Student: The target is the suppressor of fused domain protein from an unclassified Lentzea.

Target sequence: MTDAVSSAIRDHVQGFWPDREARLRTWDRGKIVEAIPEFAVLEIAPKEVGRAWLYSSIGAWRVPMPGEHRLEFLSLTPRESEEAVENLAMVSAFHADERFRVRLGKVINIGRPWLAGSICDHFLVSTPFLFGDEFETVHADGVGVSIYWLLAITASEAAFARENGAFALERLIEENDVDLLDPARAAVV

Starting minibinder sequence: MTEEEREEEEDKTLFTFISLAFKYDSAEELAAVIEELEAEAKDERERRRVAFKFELLESFKPLFER

Modelled complex:
Amino acid sequence: MTDAVSSAIRDHVQGFWPDREARLRTWDRGKIVEAIPEFAVLEIAPKEVGRAWLYSSIGAWRVPMPGEHRLEFLSLTPRESEEAVENLAMVSAFHADERFRVRLGKVINIGRPWLAGSICDHFLVSTPFLFGDEFETVHADGVGVSIYWLLAITASEAAFARENGAFALERLIEENDVDLLDPARAAVV
Amino acid sequence: MTEEEREEEEDKTLFTFISLAFKYDSAEELAAVIEELEAEAKDERERRRVAFKFELLESFKPLFER
């Protein structure tokens, strides 16, 4: 980590779970570094087996956007997951392409299950509302970084969100107490 | 095809292209995979996806540099 913004993002996310083991996944070279220089993924392990693993991109903020607003992406998984690391890298590369710049409420067709065995093959770009407003943003060096949650959803949920809006889907998910970490969960629509 | 359906198809195509690009070590290997998809295309929709993947290959060549 060689810059103030990336360090602030890491400290912010890791600081919400200061007693958990954390690991930084980095690349010296390769395709993701060519797309986003110095891209990394922060991995935070749960304290107990059966609790969520947390993955946060560090580097998507480098993708140019209008104004001083920038993004990072978050994924929560029920187990240690190379798929989560790959998905964050691929969404970040997706975001780096001007034609496909990510925004809050966007539905992304991944074209495959987000985790093996899941029927969820789309992401809804959402706020990490489970962690409260203080988690959702990081301000550093004149840049405001929003952390967006890649919420795994099904094709029917994606269609619902496109027709009715992301907020409508999020309300249904909340109202039905959906276990968003269960890769075998049923669709709410 | 509606605009929403077209947009979803483009997103899926880009995402799957990025996945393939990360999987293979050279532009030649990736081109060969896309050529296999071209040979398997059964309708105009699939042919457009393949054409877009070739376009993306040209745009993303730096991913294969060291």
């Amino acid at each position: 980590m060689t810059d103030a913004v990336s360090s602030a993002i890491r400290d912010h996310v890791q600081g919400f779970w200061p007693d958990r083991e954390a690991r930084l996944r980095t690349w010296d070279r390769g395709k993701i570094v060519e797309a986003i220089p110095e891209f990394a993924v922060l991995e935070i392990a749960p304290k107990e087996v059966g609790r969520a693993w947390l993955y946060s991109s560090i580097g998507a903020w480098r993708v140019p956007m209008p104004g001083e607003h920038r993004l990072e992406f978050l994924s929560l998984t029920p187990r240690e997951s190379e798929e989560a690391v790959e998905n964050l890298a691929m969404v970040s590369a997706f975001h780096a392409d001007e034609r496909f710049r990510v925004r809050l409420g966007k539905v992304i067709n991944i074209g495959r299950p987000w985790l093996a065995g899941s029927i969820c093959d789309h992401f809804l770009v959402s706020t990490p509302f489970l962690f409260g407003d203080e988690f959702e943003t990081v301000h550093a060096d004149g840049v405001g970084v929003s952390i967006y949650w890649l919420l795994a959803i099904t094709a029917s949920e994606a269609a619902f969100a496109r027709e009715n809006g992301a907020f409508a889907l999020e309300r249904l998910i909340e109202e039905n107490d959906v276990d968003l970490l269960d890769p075998a969960r049923a669709a709410v629509v | 095809m509606t605009e929403e359906e077209r947009e979803e198809e483009e997103d899926k195509t880009l995402f799957t292209f990025i996945s393939l690009a990360f999987k293979y070590d050279s532009a030649e290997e990736l081109a060969a995979v896309i050529e296999e998809l071209e040979a398997e295309a059964k309708d105009e929709r699939e042919r457009r996806r393949v054409a877009f993947k070739f376009e993306l290959l040209e745009s993303f060549k730096p991913l294969f540099e060291r």

All structures and mutation effects here are computed predictions, not measurements.

The binder's Phe15, in its first helix, rests against the target's Met90, Val91, Phe94 and Ile110. I'm worried F15M might wreck binding. Should I be?

Tutor: Somewhat: binding is predicted to worsen. Met15 keeps the other contacts but loses Val91, probably because it fills this hydrophobic patch less fully than the ring. The starting design remains the baseline.

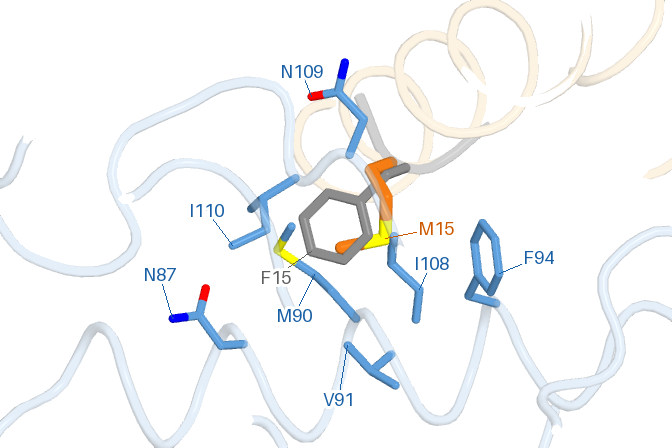
F15M near the target's Met90, Val91, Phe94 and Ile110, with the old side chain gray, the new one orange and target residues blue. Here and below, any dashes link polar atoms that lie close in one sampled model; the text counts only contacts that most of the models share.

Student: Phe60, in the binder's third helix, only grazes the target's Asp97 and Arg99. Does F60L improve predicted binding?

Tutor: No, the mutant is predicted to bind far worse, with no reliable placement on the target. Such light contacts don't explain that, though the ring may support the binder's own fold.

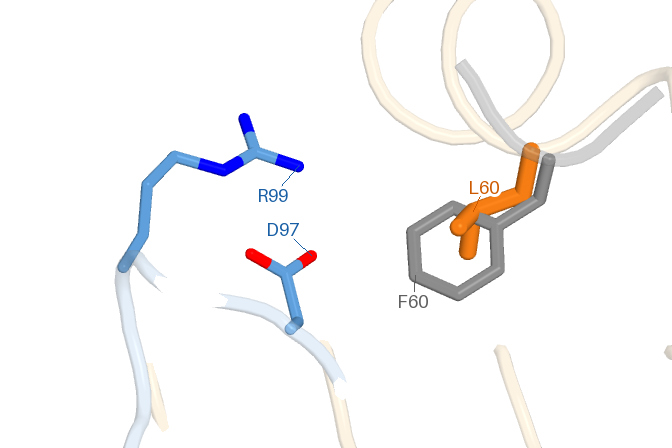
F60L beside the target's Asp97 and Arg99.

Student: Leu63, further along that helix, lies against the target's Lys31 and Glu34. Could L63V cost the binder some grip?

Tutor: Yes, the modelled grip loosens sharply, and the binder's position becomes uncertain. Valine is shorter and less suited to helices, so it may not reach those side chains.

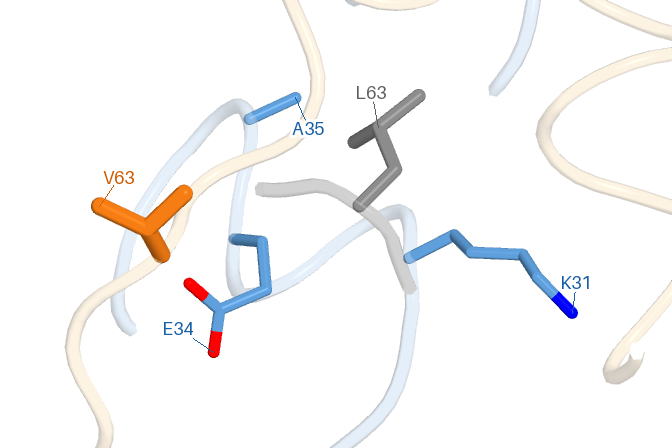
L63V laid onto the baseline's pose, near the target's Lys31 and Glu34.

Student: The binder's Glu10, in the first helix, just brushes the target's Phe100. Is binding preserved, improved or reduced following E10L?

Tutor: Greatly reduced, in the prediction, with no dependable complex. Leucine beside an aromatic ring seems chemically reasonable, and the contacts leave this result unexplained.

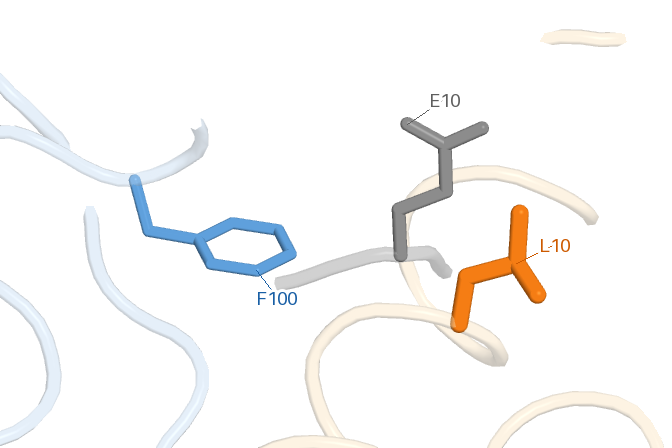
E10L beside the target's Phe100.

Student: The binder's Phe22 nestles among the target's Lys31, Ile32, Ala89 and Met90. Compare F22Y with the baseline: which should bind more tightly?

Tutor: The baseline is predicted to, by a wide margin, and the mutant finds no convincing position. This largely nonpolar site may offer neither room nor a partner for the added hydroxyl.

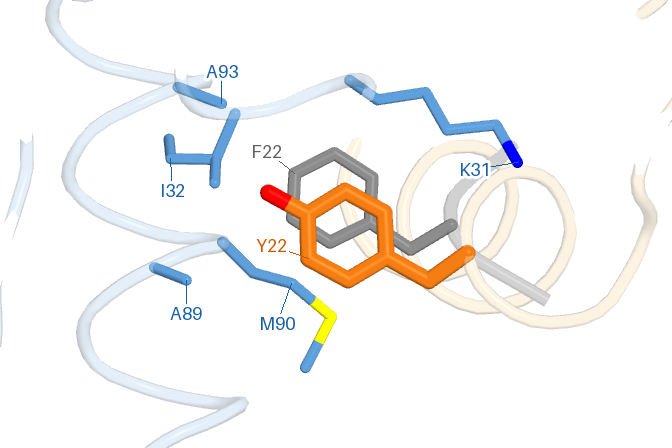
F22Y among the target's Lys31, Ile32, Ala89 and Met90.

Student: The binder's Asp11 touches the target's Phe94 and forms a salt bridge with its Lys106. What's your best estimate for D11V?

Tutor: It weakens binding severely, by this estimate, leaving the arrangement unresolved. Valine cannot pair with lysine's positive charge, which is a likely cause.

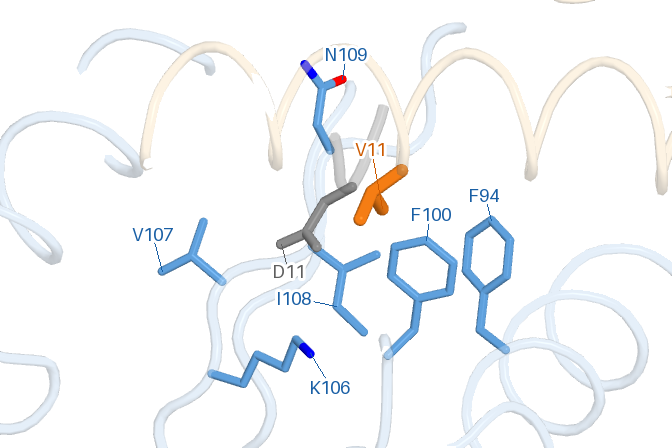
D11V near the target's Phe94 and Lys106.

Student: Near the binder's N terminus, Glu4 makes only glancing contact with the target's Arg162. Should I worry about E4Q?

Tutor: Yes, predicted binding worsens. Gln4 settles against Arg162, but the binder's Ser19 loses a hydrogen bond to the target's Arg112. Closer contact may not make up for removing a negative charge near arginine.

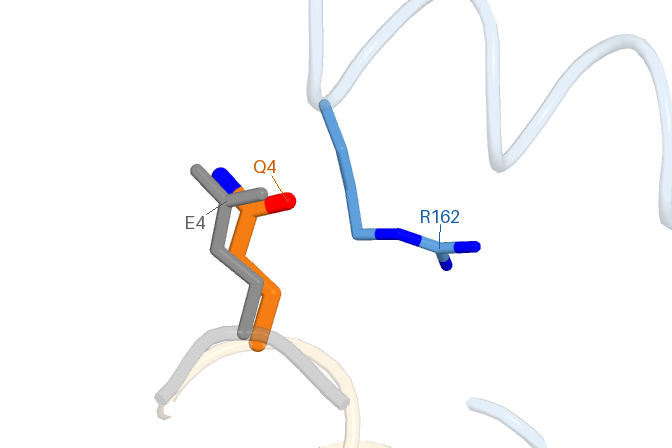
E4Q beside the target's Arg162.

Student: Back to the binder's Phe22, between the target's Lys31, Ile32, Ala89 and Met90. Does F22V help it bind?

Tutor: No, computed binding is far worse, with no trustworthy pose. Valine is nonpolar but probably too small. Together with tyrosine, it suggests that both shape and chemistry matter here.

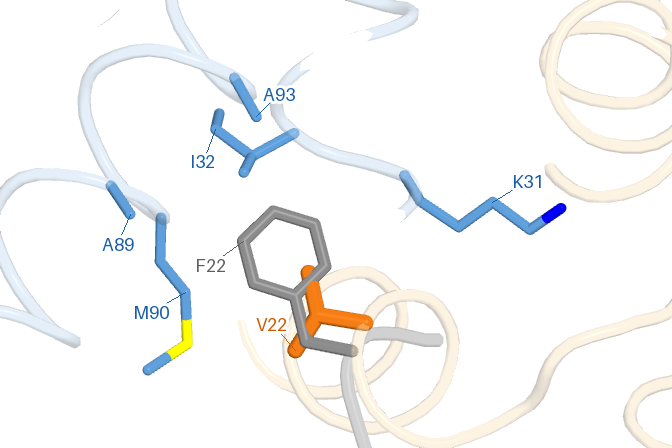
F22V among the target's Lys31, Ile32, Ala89 and Met90.

Student: Glu55, in the binder's third helix, has no consistent contact with the target. Could E55S loosen the grip?

Tutor: Yes, the predicted grip loosens drastically, and the docking is uncertain. Interface contacts can't account for it. Serine favors helices less than glutamate does, so the effect could be indirect.

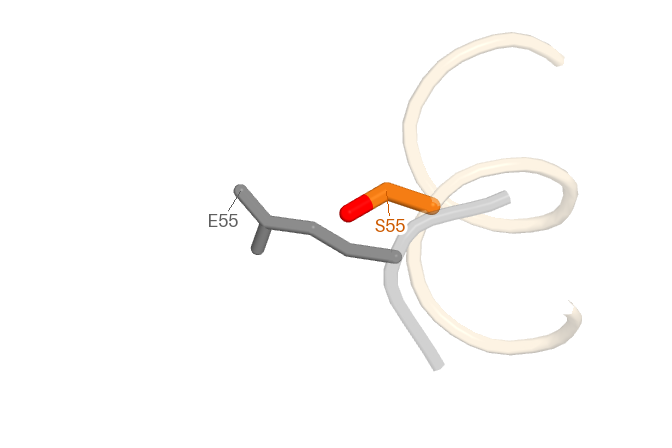
E55S, with no target residue close enough to be drawn.

Student: What about F15I, replacing the binder's ring that meets the target's Met90, Val91, Phe94 and Ile110? Is binding preserved, improved or reduced?

Tutor: Heavily reduced, as modelled, with no clear binding position. Isoleucine branches close to the backbone and may lack the reach of phenylalanine or methionine.

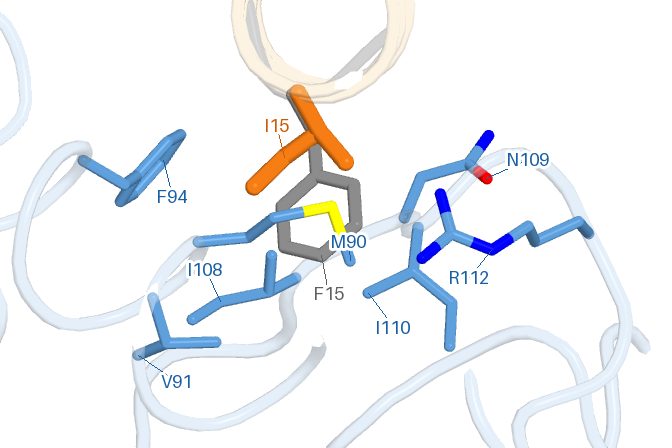
F15I near the target's Met90, Val91, Phe94 and Ile110.

Student: L63K changes the binder's leucine lying along the target's Lys31 and Glu34. Which binds more tightly, mutant or baseline?

Tutor: The baseline, by far, in the prediction, which cannot place the mutant reliably. Lysine might have paired with Glu34, but it also brings positive charge near Lys31. With the valine result, this suggests a need for nonpolar bulk with enough reach.

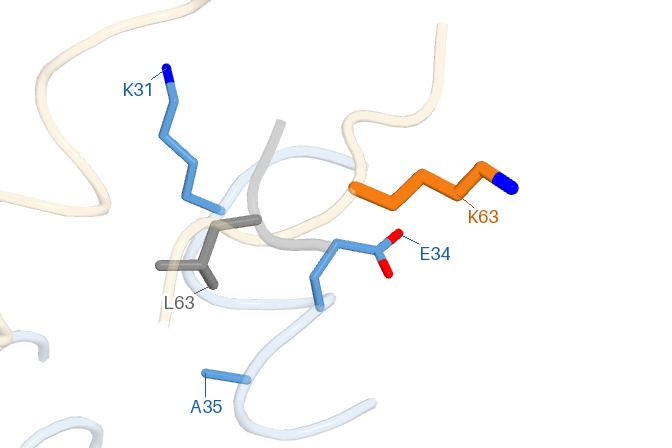
L63K laid onto the baseline's pose, near the target's Lys31 and Glu34.

Student: And your estimate for F15P, again where the binder's phenylalanine contacts the target's Met90, Val91, Phe94 and Ile110?

Tutor: It is expected to weaken binding greatly, and no credible pose emerges. Proline removes the large side chain and lacks the backbone hydrogen a helix needs, so it probably disturbs both packing and fold.

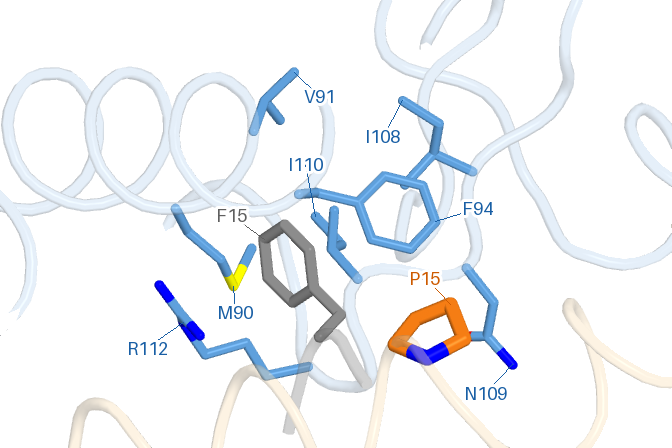
F15P near the target's Met90, Val91, Phe94 and Ile110.

Student: The binder's Leu14 sits against the target's Phe94 and Phe100. I'm worried L14M might wreck binding. Should I be?

Tutor: No, it is predicted to enhance binding greatly. Met14 keeps both rings and also reaches the target's Asp97, perhaps because a longer, flexible chain fits this aromatic surface better.

Elsewhere, the binder's Glu7 gains a salt bridge to the target's Arg162, its Ser59 a hydrogen bond to Arg99, and its Phe22 a contact with Ala93. Its Phe15 slips off the target's Phe94. The benefit may thus come partly from a wider readjustment. This mutant becomes the baseline.

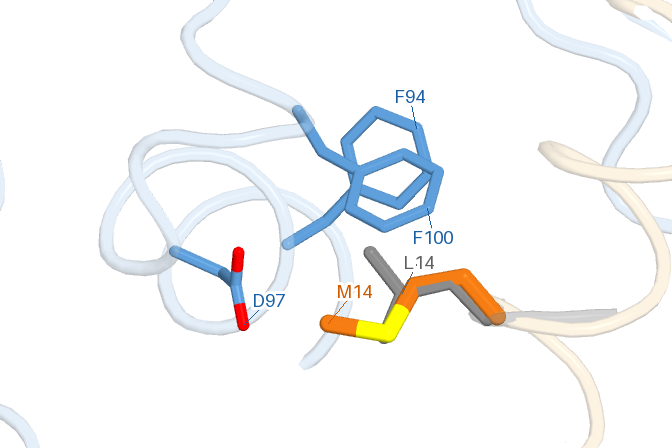
L14M beside the target's Phe94, Asp97 and Phe100.

Student: The binder's Glu8 hydrogen bonds to the target's Asn109 and His122 and forms a salt bridge with its Arg162. Does adding E8R improve binding?

Tutor: No, predicted binding is far worse, and the complex is poorly defined. Reversing the charge probably turns attraction to Arg162 into repulsion and disrupts the hydrogen bonds too.

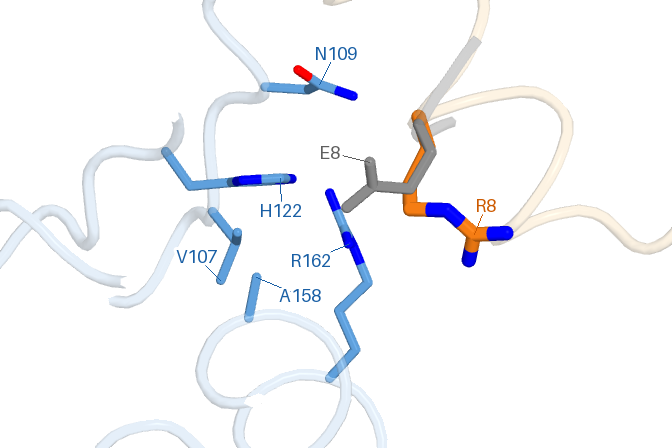
E8R near the target's Asn109, His122 and Arg162.

Student: With Met14 in place, the binder's Phe15 touches the target's Met90, Val91 and Ile110. Could F15M cost grip in this setting?

Tutor: No, the modelled grip tightens. Met15 gives up Val91, keeps Met90 and Ile110, and picks up Phe94 and Ile108. The binder's Thr16 also meets the target's Gly111, while its Lys12 loses a backbone hydrogen bond to Asn109.

Originally, phenylalanine already touched Phe94, so methionine had less to offer. Here it restores that contact and adds another, which may explain the opposite outcome. The baseline is now L14M/F15M.

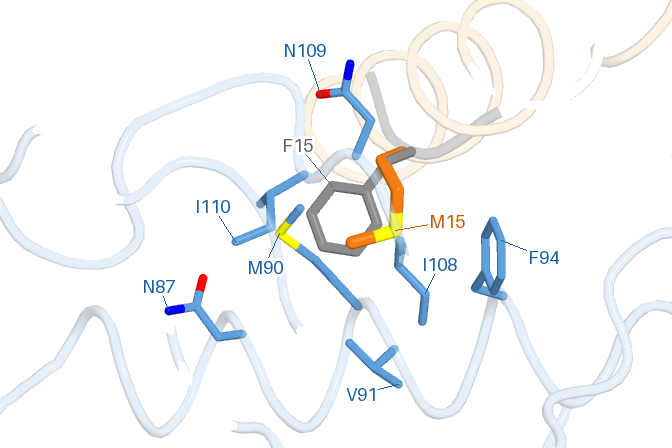
F15M in the L14M background, near the target's Met90, Phe94, Ile108 and Ile110.

Student: In this baseline, the binder's Phe60 leans on the target's Ile32. Is binding preserved, improved or reduced following F60Y?

Tutor: Improved, according to the prediction. Tyr60 stays on Ile32 and adds a hydrogen bond to the target's Asp97. The binder's Leu63 regains contact with the target's Lys31, although its Thr16 leaves Gly111 and its Ser19 leaves Met90. Unlike leucine, tyrosine keeps the ring, and its hydroxyl seems to benefit from a nearby polar partner. F60Y joins the baseline.

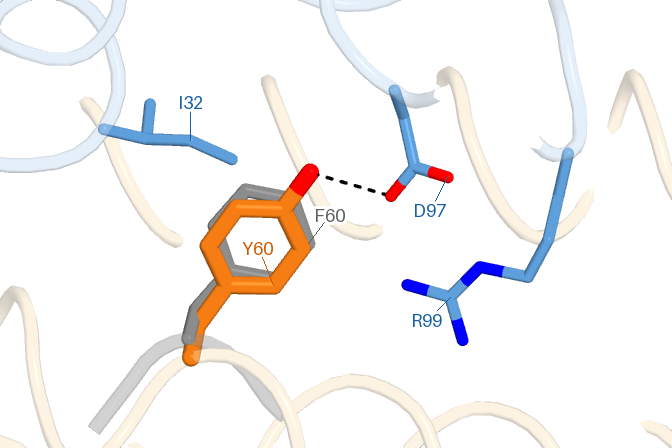
F60Y near the target's Ile32, Asp97 and Arg99.

Student: The binder's Phe22 now contacts the target's Trp27, Ile32, Glu86, Ala89 and Met90. Which binds more tightly, F22P or the baseline?

Tutor: The baseline is predicted to be much tighter. Pro22 makes no lasting target contact, and the binder's Ala21, Tyr60 and Leu63 all come off the target's Ile32. New contacts from its Ser19 to Met90 and its Ala21 to Lys31 evidently don't compensate. The ring probably anchors this end of the interface, and proline may also distort the helix.

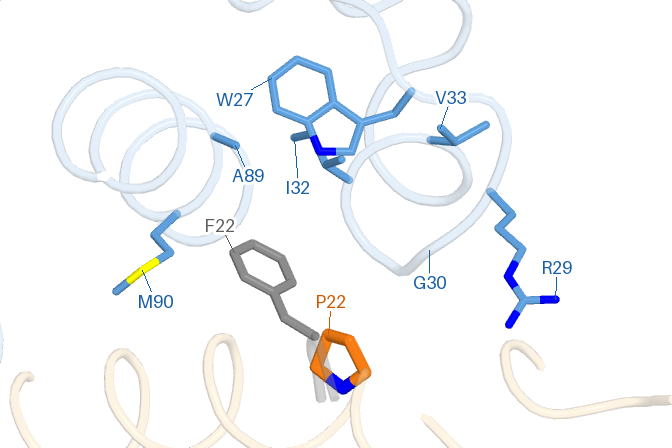
F22P near the target's Trp27, Ile32, Ala89 and Met90.

Student: Phe64, in the binder's third helix, lies against the target's Lys31. Would you estimate that F64H strengthens, weakens or preserves binding?

Tutor: It weakens it substantially, by this estimate. His64 leaves Lys31 and only skims the target's Glu34. The binder's Ala21 and Tyr60 lose the target's Ile32, while its Phe22 trades Trp27 for Lys31 and its Ser19 gains Met90. A smaller, more polar ring probably covers lysine's hydrocarbon stem less well.

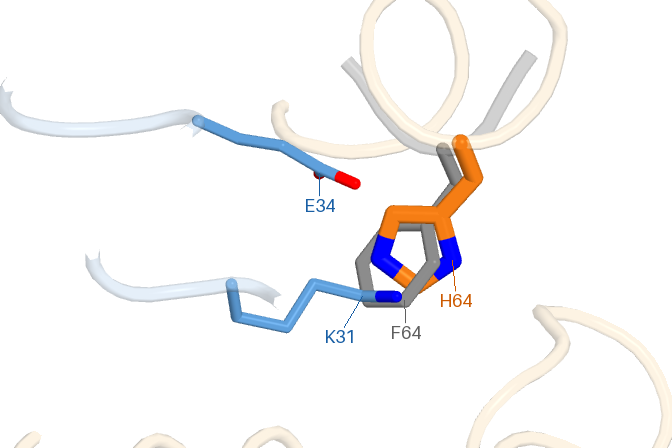
F64H beside the target's Lys31 and Glu34.

Student: Which design comes out best overall?

Tutor: L14M/F15M/F60Y, which has a confidently modelled interface and is predicted to bind far better than the starting design.

Final sequence: MTEEEREEEEDKTMMTFISLAFKYDSAEELAAVIEELEAEAKDERERRRVAFKFELLESYKPLFER

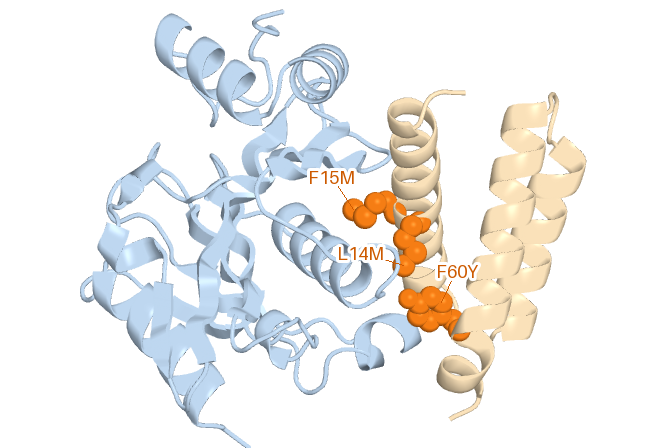
The final complex, with the target pale blue, the binder pale orange and the side chains that differ from the start as orange spheres.

Student: So what does this target want from a binder?

Tutor: The predictions favor a nonpolar face on the first helix, covering the target's Met90, Phe94, Phe100 and Ile110. Methionine suits binder position 14, and suits 15 once Met14 is present. Position 22 favors phenylalanine, against the target's Trp27, Ile32 and Ala89. The binder's Ile18 also sits centrally, though it is never varied here.

They also favor acidic residues early in that helix, with the binder's Glu4, Glu7, Glu8 and Asp11 facing the region of the target's Lys106 and Arg162. In the third helix, they favor tyrosine at 60, bridging the target's Ile32 and Asp97, with leucine at 63 and phenylalanine at 64 against its Lys31.

They disfavor removing or reversing those negative charges, putting proline in the first helix, and using short branched side chains at 15, 22 or 63. Added polarity at 22, 63 or 64 also fares badly. Even the binder's Glu10 and Glu55 prove sensitive, so having little contact with the target doesn't make a position safe to change.